The target is the putative HTH-type transcriptional regulator YwnA, from bacteria.

Target sequence: MRVSTQFPIAFHALMMIACFKDTRVTSEMVAGSAGCNAVTIRNIFSKLKKADLLSVKAGTGGTALGKPAEDITLWDIYAAVESDSADEIFKIHSKTSGSCPIGSNVRGLLSPHLDSAVAAMKAELSKVTLGQLIDELNPTQQTV

Starting minibinder sequence: SKREEFKREAEKLYRELKRSGEYSEDDILQIMFSARRDYFKENNIKLTLSDGMEYMVLLLRLFNS

All structures and binding outcomes described here are computed predictions, not measurements.

## Mutant 1: position 59

The first mutation puts serine in place of the binder's Leu59, which rests against target Phe20 from helix 3. The mutant ranks lower than the starting design, which remains the parent. No reliable pose emerges, but a small polar serine would presumably cover the aromatic ring less well.

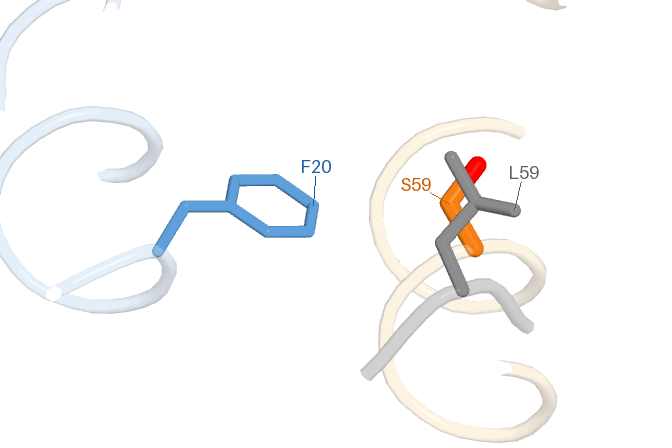
Serine in place of Leu59 near target Phe20, with the old side chain gray, the new one orange and the target blue. Each close-up shows one of several predicted models, with close polar atoms joined by dashes; the discussion ignores those that don't recur across predictions.

## Mutant 2: position 53

Arginine goes in place of Met53, a helix 3 residue touching target His12. This is predicted to be strongly deleterious. The binder cannot be placed with confidence, perhaps because a charged group is hard to bury at this largely nonpolar spot.

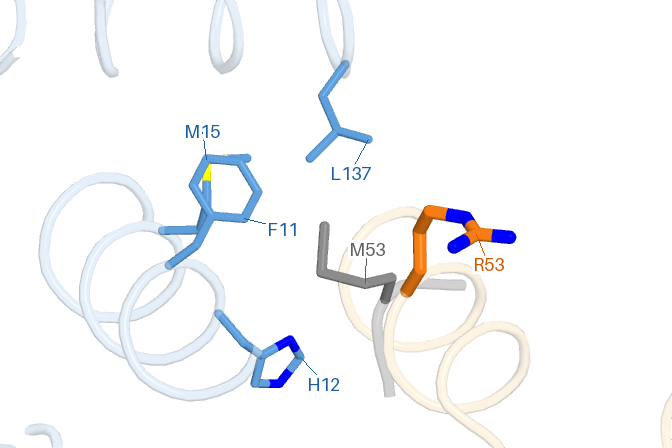
Arginine in place of Met53, overlaid on the parent's pose beside target Phe11, His12 and Met15.

## Mutant 3: positions 29 and 52

This mutant has phenylalanine in place of Leu29 and glutamine in place of Gly52. Leu29, on helix 2, contacts target Phe20 and Met29, while Gly52, on helix 3, grazes target His12 and Ser33. The pair ranks far lower. Its pose is uncertain, and the added bulk at either position could crowd the interface.

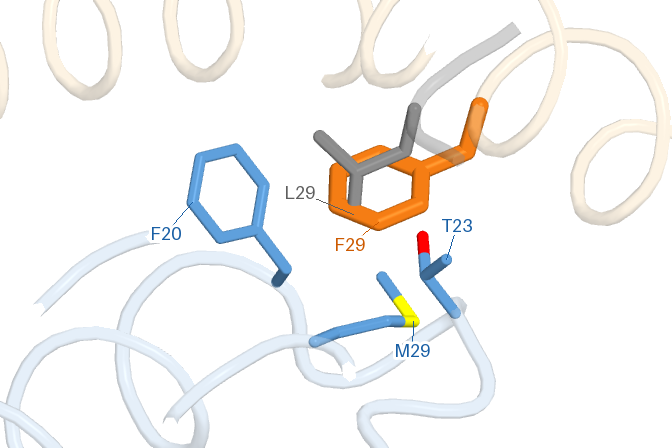
Phenylalanine in place of Leu29, with target Phe20, Thr23 and Met29.

## Mutant 4: positions 63 and 64

The end of helix 3 receives methionine in place of Phe63 and arginine in place of Asn64. Phe63 has no consistent partner, and Asn64 only brushes target Gln141. The mutant is superior by the score and becomes the parent.

Met63 reaches target Phe20, while Arg64 makes no lasting contact. Binder Leu29 gains target Thr23, but binder Asp26, Leu49 and Leu59 stop packing against target Arg24, His12 and Phe20, respectively. Flexible methionine may suit the ring of Phe20, although neither mutation is tested alone.

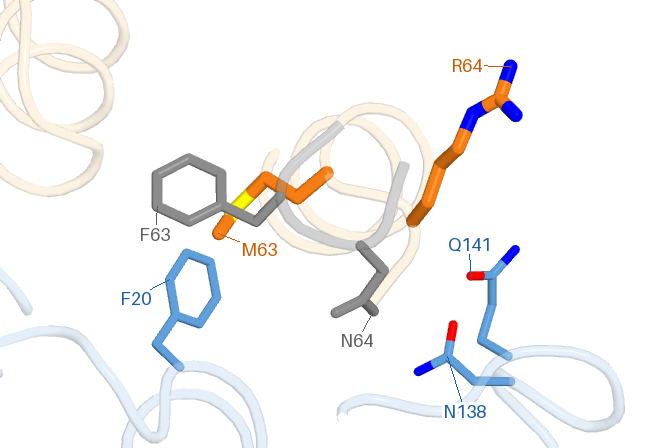
Methionine in place of Phe63 and arginine in place of Asn64, with target Phe20, Asn138 and Gln141.

## Mutant 5: positions 29 and 52

Valine in place of Leu29 accompanies tyrosine in place of Gly52. The leucine lies against target Phe20 and Thr23, and the glycine skims target His12 and Ser33. The result ranks far below the parent and has no dependable pose. Valine may reach too little, or tyrosine may find too little room.

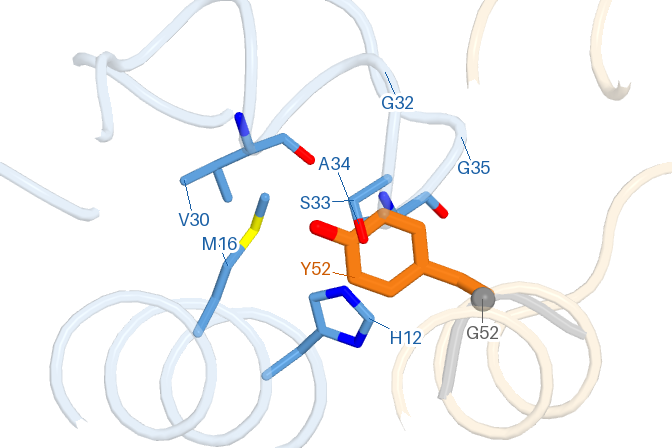
Tyrosine in place of Gly52, overlaid on the parent's pose near target His12, Met16 and Ser33.

## Mutant 6: position 33

Helix 2 takes lysine in place of Phe33, whose ring covers target Met16, Met29, Gly32 and Ser33. By the score, the mutant is far inferior. Its placement is unresolved, probably because a slender, charged side chain cannot replace a broad hydrophobic face.

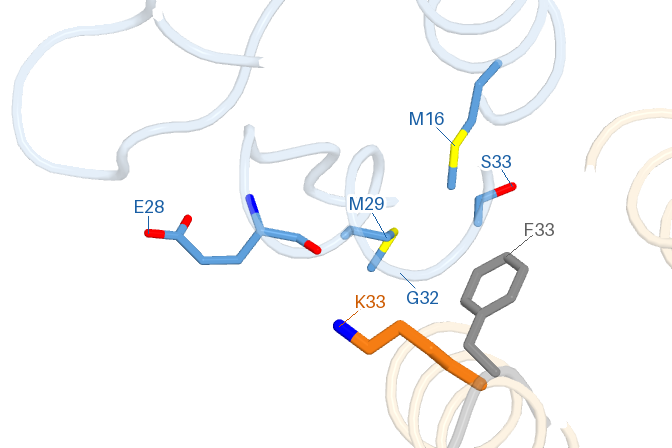
Lysine in place of Phe33, overlaid on the parent's pose among target Met16, Met29, Gly32 and Ser33.

## Mutant 7: position 53

Here phenylalanine stands in place of Met53, which contacts target Phe11 and His12. The mutation is predicted to be beneficial and is carried forward. Phe53 meets target Phe11, and binder Leu49 picks up target Thr5. Packing one aromatic ring against another plausibly suits this site, where arginine fares poorly.

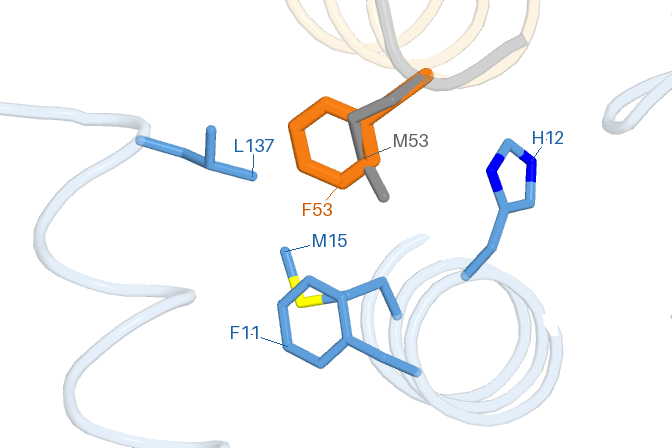
Phenylalanine in place of Met53, with target Phe11, His12, Met15 and Leu137.

## Mutant 8: position 56

One turn along helix 3, phenylalanine goes in place of Met56, which sits among target His12, Met15, Met16 and Phe20. This mutant ranks higher and is the new parent. The ring keeps both methionines and Phe20 as partners and trades His12 for Cys19, suggesting a fuller fit in this hydrophobic, sulfur-rich patch.

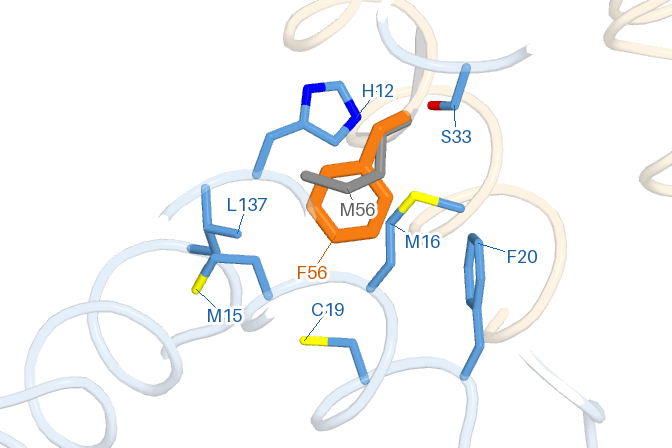
Phenylalanine in place of Met56, with target His12, Met15, Met16, Cys19 and Phe20.

## Mutant 9: positions 53 and 64

Two starting residues return, with methionine in place of Phe53 and asparagine in place of Arg64. In the current parent, Phe53 touches target Phe11, His12 and Met15, and Arg64 hydrogen-bonds to target Asn138. Together the mutations are predicted to be strongly deleterious. Met53 retains Phe11 and His12 but misses Met15, and Asn64 has no stable partner. Either loss could contribute.

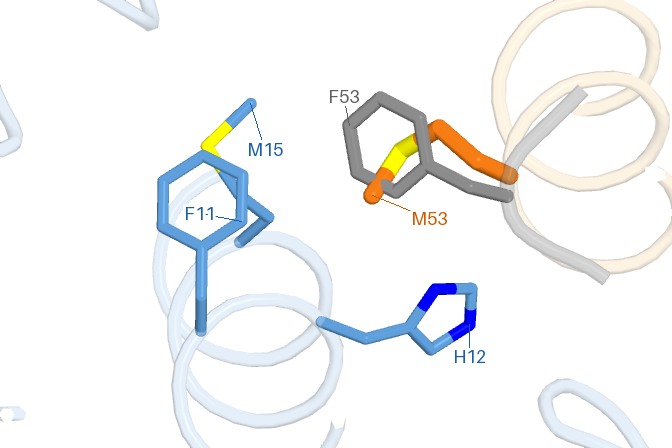
Methionine in place of Phe53, with target Phe11, His12 and Met15.

## Mutant 10: position 36

The mutation is phenylalanine in place of Arg36, which reaches from helix 2 to hydrogen-bond with the backbone of target Gly32 and Ser33. It ranks far lower. The ring only grazes those residues, and its inability to donate hydrogen bonds is the likely cause.

Elsewhere, binder Phe33 trades target Gly32 for Phe20, binder Leu49 gains target His12 and Ala34, and binder Arg64 loses its bond to target Asn138.

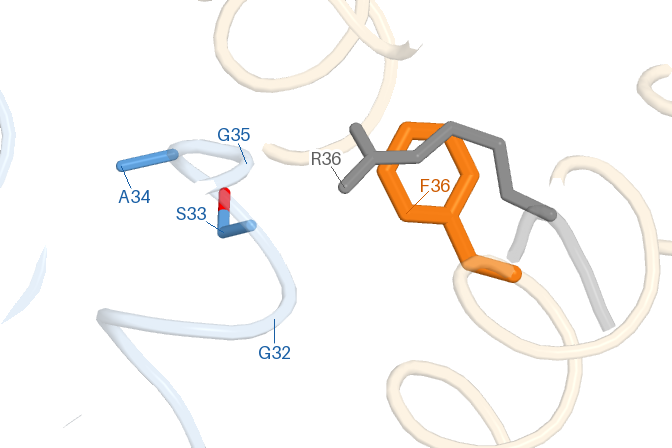
Phenylalanine in place of Arg36, with target Gly32, Ser33, Ala34 and Gly35.

## Mutant 11: positions 49 and 53

Helix 3 carries tyrosine in place of Leu49 and tryptophan in place of Phe53. The leucine contacts target Thr5, Pro8 and Ile9, and the phenylalanine contacts target Phe11, His12 and Met15. The combination is far inferior by the score.

Tyr49 finds no steady hold. Trp53 touches target Phe11, Met15 and Leu137, while binder Val57 loses Leu137. Both new rings may be oversized, but their effects cannot be separated.

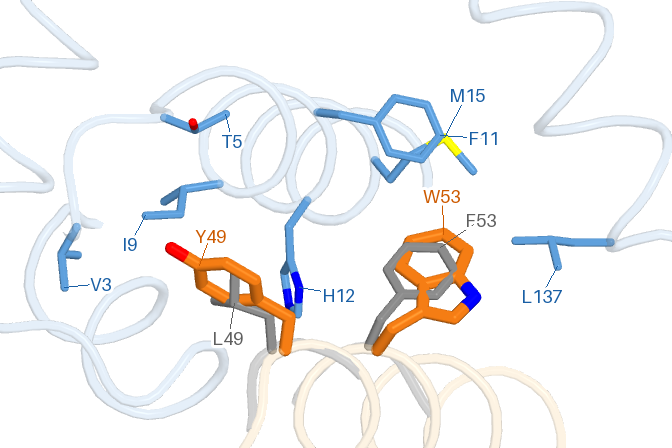
Tyrosine in place of Leu49 and tryptophan in place of Phe53, with target Thr5, Ile9, Phe11, Met15 and Leu137.

## Mutant 12: positions 29 and 49

Glutamine in place of Leu29 is paired with valine in place of Leu49. The first leucine meets target Phe20, Thr23 and Met29, and the second meets target Thr5, Pro8 and Ile9. The mutant ranks much lower. Gln29 keeps Phe20 and Met29, whereas Val49 scarcely reaches Pro8. A polar amide against nonpolar partners, the shorter valine, or both may be responsible.

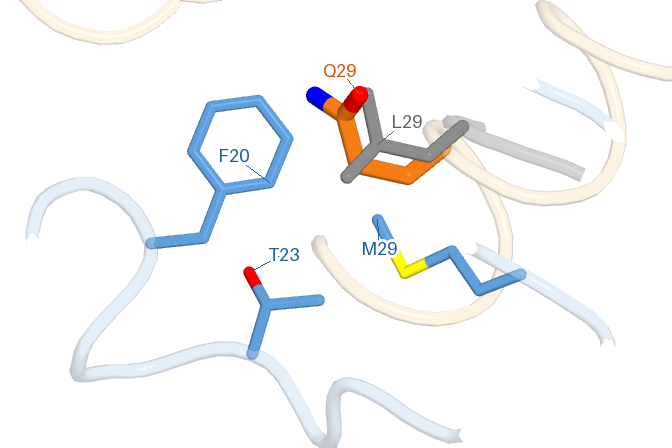
Glutamine in place of Leu29, with target Phe20, Thr23 and Met29.

## Mutant 13: positions 56 and 57

This mutant has methionine in place of Phe56 and alanine in place of Val57. Phe56 nestles among target Met15, Met16, Cys19 and Phe20, and Val57 leans on target Leu137. The predicted effect is strongly deleterious, and no trustworthy pose results. Mutant 8 already favors phenylalanine over methionine, and trimming the neighboring valine may add to the cost.

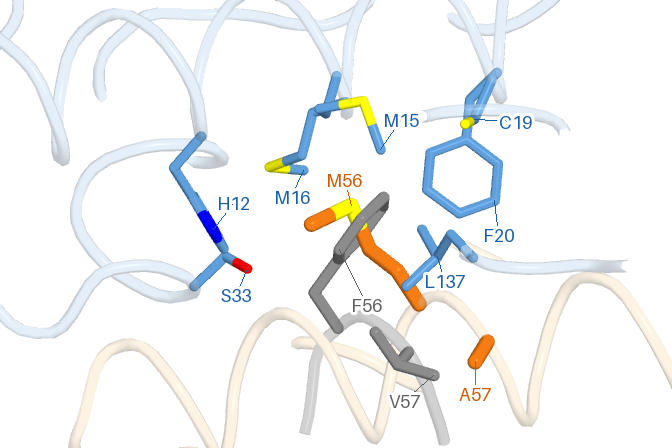
Methionine in place of Phe56 and alanine in place of Val57, with target Met15, Met16, Cys19, Phe20 and Leu137.

## Mutant 14: positions 52 and 63

Threonine goes in place of Gly52, which lightly touches target His12 and Ser33, and tyrosine in place of Met63, which contacts target Phe20. The mutant ranks lower than the parent.

Thr52 presses against His12, and Tyr63 keeps Phe20 while hydrogen-bonding to the backbone of target Asp22. Binder Asp26 gains packing and a salt bridge with target Arg24, and binder Phe53 gains target Leu137. However, binder Leu47 loses target Gly35, and binder Leu49 loses target Pro8 and Ile9. These losses around the start of helix 3 may outweigh the gains.

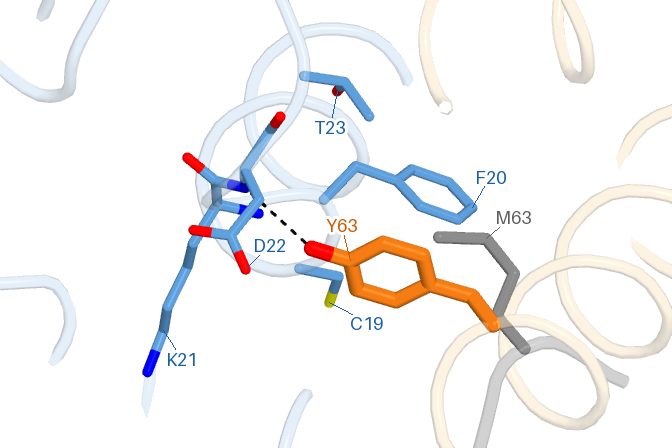
Tyrosine in place of Met63, with target Cys19, Phe20 and Asp22.

## Mutant 15: positions 30 and 52

Glycine in place of Gln30, on helix 2, comes with leucine in place of Gly52. Both old residues make only glancing contact, Gln30 with target Met29 and Gly52 with target His12 and Ser33. By the score, this pair is far inferior. The binding geometry is uncertain. Leucine may not fit the gap, and the new glycine may loosen helix 2.

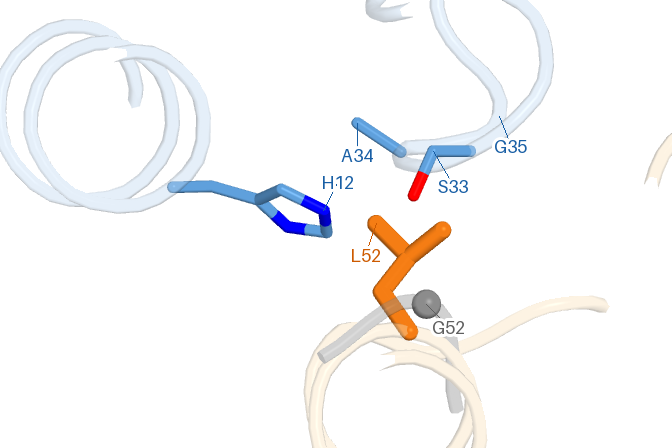
Leucine in place of Gly52, overlaid on the parent's pose near target His12, Ser33, Ala34 and Gly35.

## Mutant 16: positions 26 and 56

The mutations are leucine in place of Asp26 and valine in place of Phe56. Asp26, on helix 2, touches target Thr23 and hydrogen-bonds to the backbone of target Arg24. Phe56 contacts target Met15, Met16, Cys19 and Phe20. The mutant ranks far lower.

Leu26 meets Thr23 and Arg24 without the hydrogen bond, and Val56 keeps only Met15 and Phe20. Binder Phe53 shifts from target Phe11 and His12 toward Leu137, binder Phe33 loses target Gly32, and binder Leu49 gains target His12 and Ala34. The missing bond and the underfilled patch are both plausible causes.

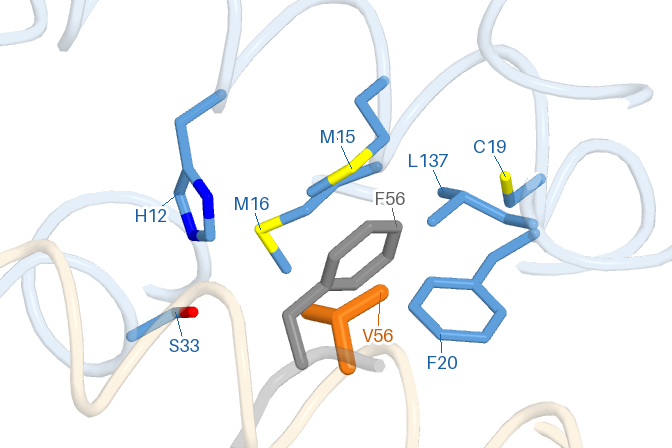
Valine in place of Phe56, with target Met15, Met16, Cys19 and Phe20.

## The resulting design

The best design is mutant 8, which ranks far higher than the start. It carries phenylalanine in place of both Met53 and Met56, methionine in place of Phe63, and arginine in place of Asn64. Its interface is predicted with confidence.

Final sequence: SKREEFKREAEKLYRELKRSGEYSEDDILQIMFSARRDYFKENNIKLTLSDGFEYFVLLLRLMRS

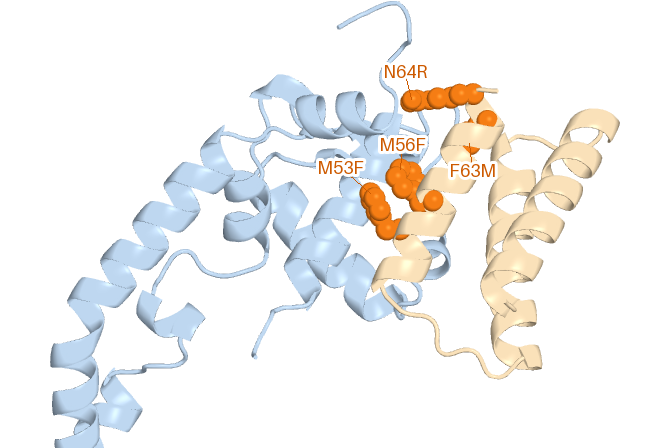
The whole final complex, with the target pale blue, the binder pale orange and the side chains that differ from the start as orange spheres.

For YwnA, the predictions favor a hydrophobic binder face built around three phenylalanines. Phe33 covers target Met16 and Met29, Phe53 meets target Phe11, His12 and Met15, and Phe56 fills the space among target Met15, Met16, Cys19 and Phe20. Medium-sized nonpolar side chains surround them: Leu29, Leu60 and Met63 around target Phe20, Leu49 on target Thr5, Pro8 and Ile9, Leu47 on target Gly35, and Val57 on target Leu137.

The favored polar residues make hydrogen bonds. Arg36, bound to the backbone of target Gly32 and Ser33, has the clearest support, since Asp26 and Arg64 change only alongside other residues.

The predictions disfavor positive charge at binder positions 33 and 53, serine at 59, and a nonpolar ring at 36. Paired mutations also suggest, less conclusively, keeping leucine at 29 and 49, avoiding smaller side chains at 56 and 57, and leaving position 52 as glycine where the two proteins approach closely.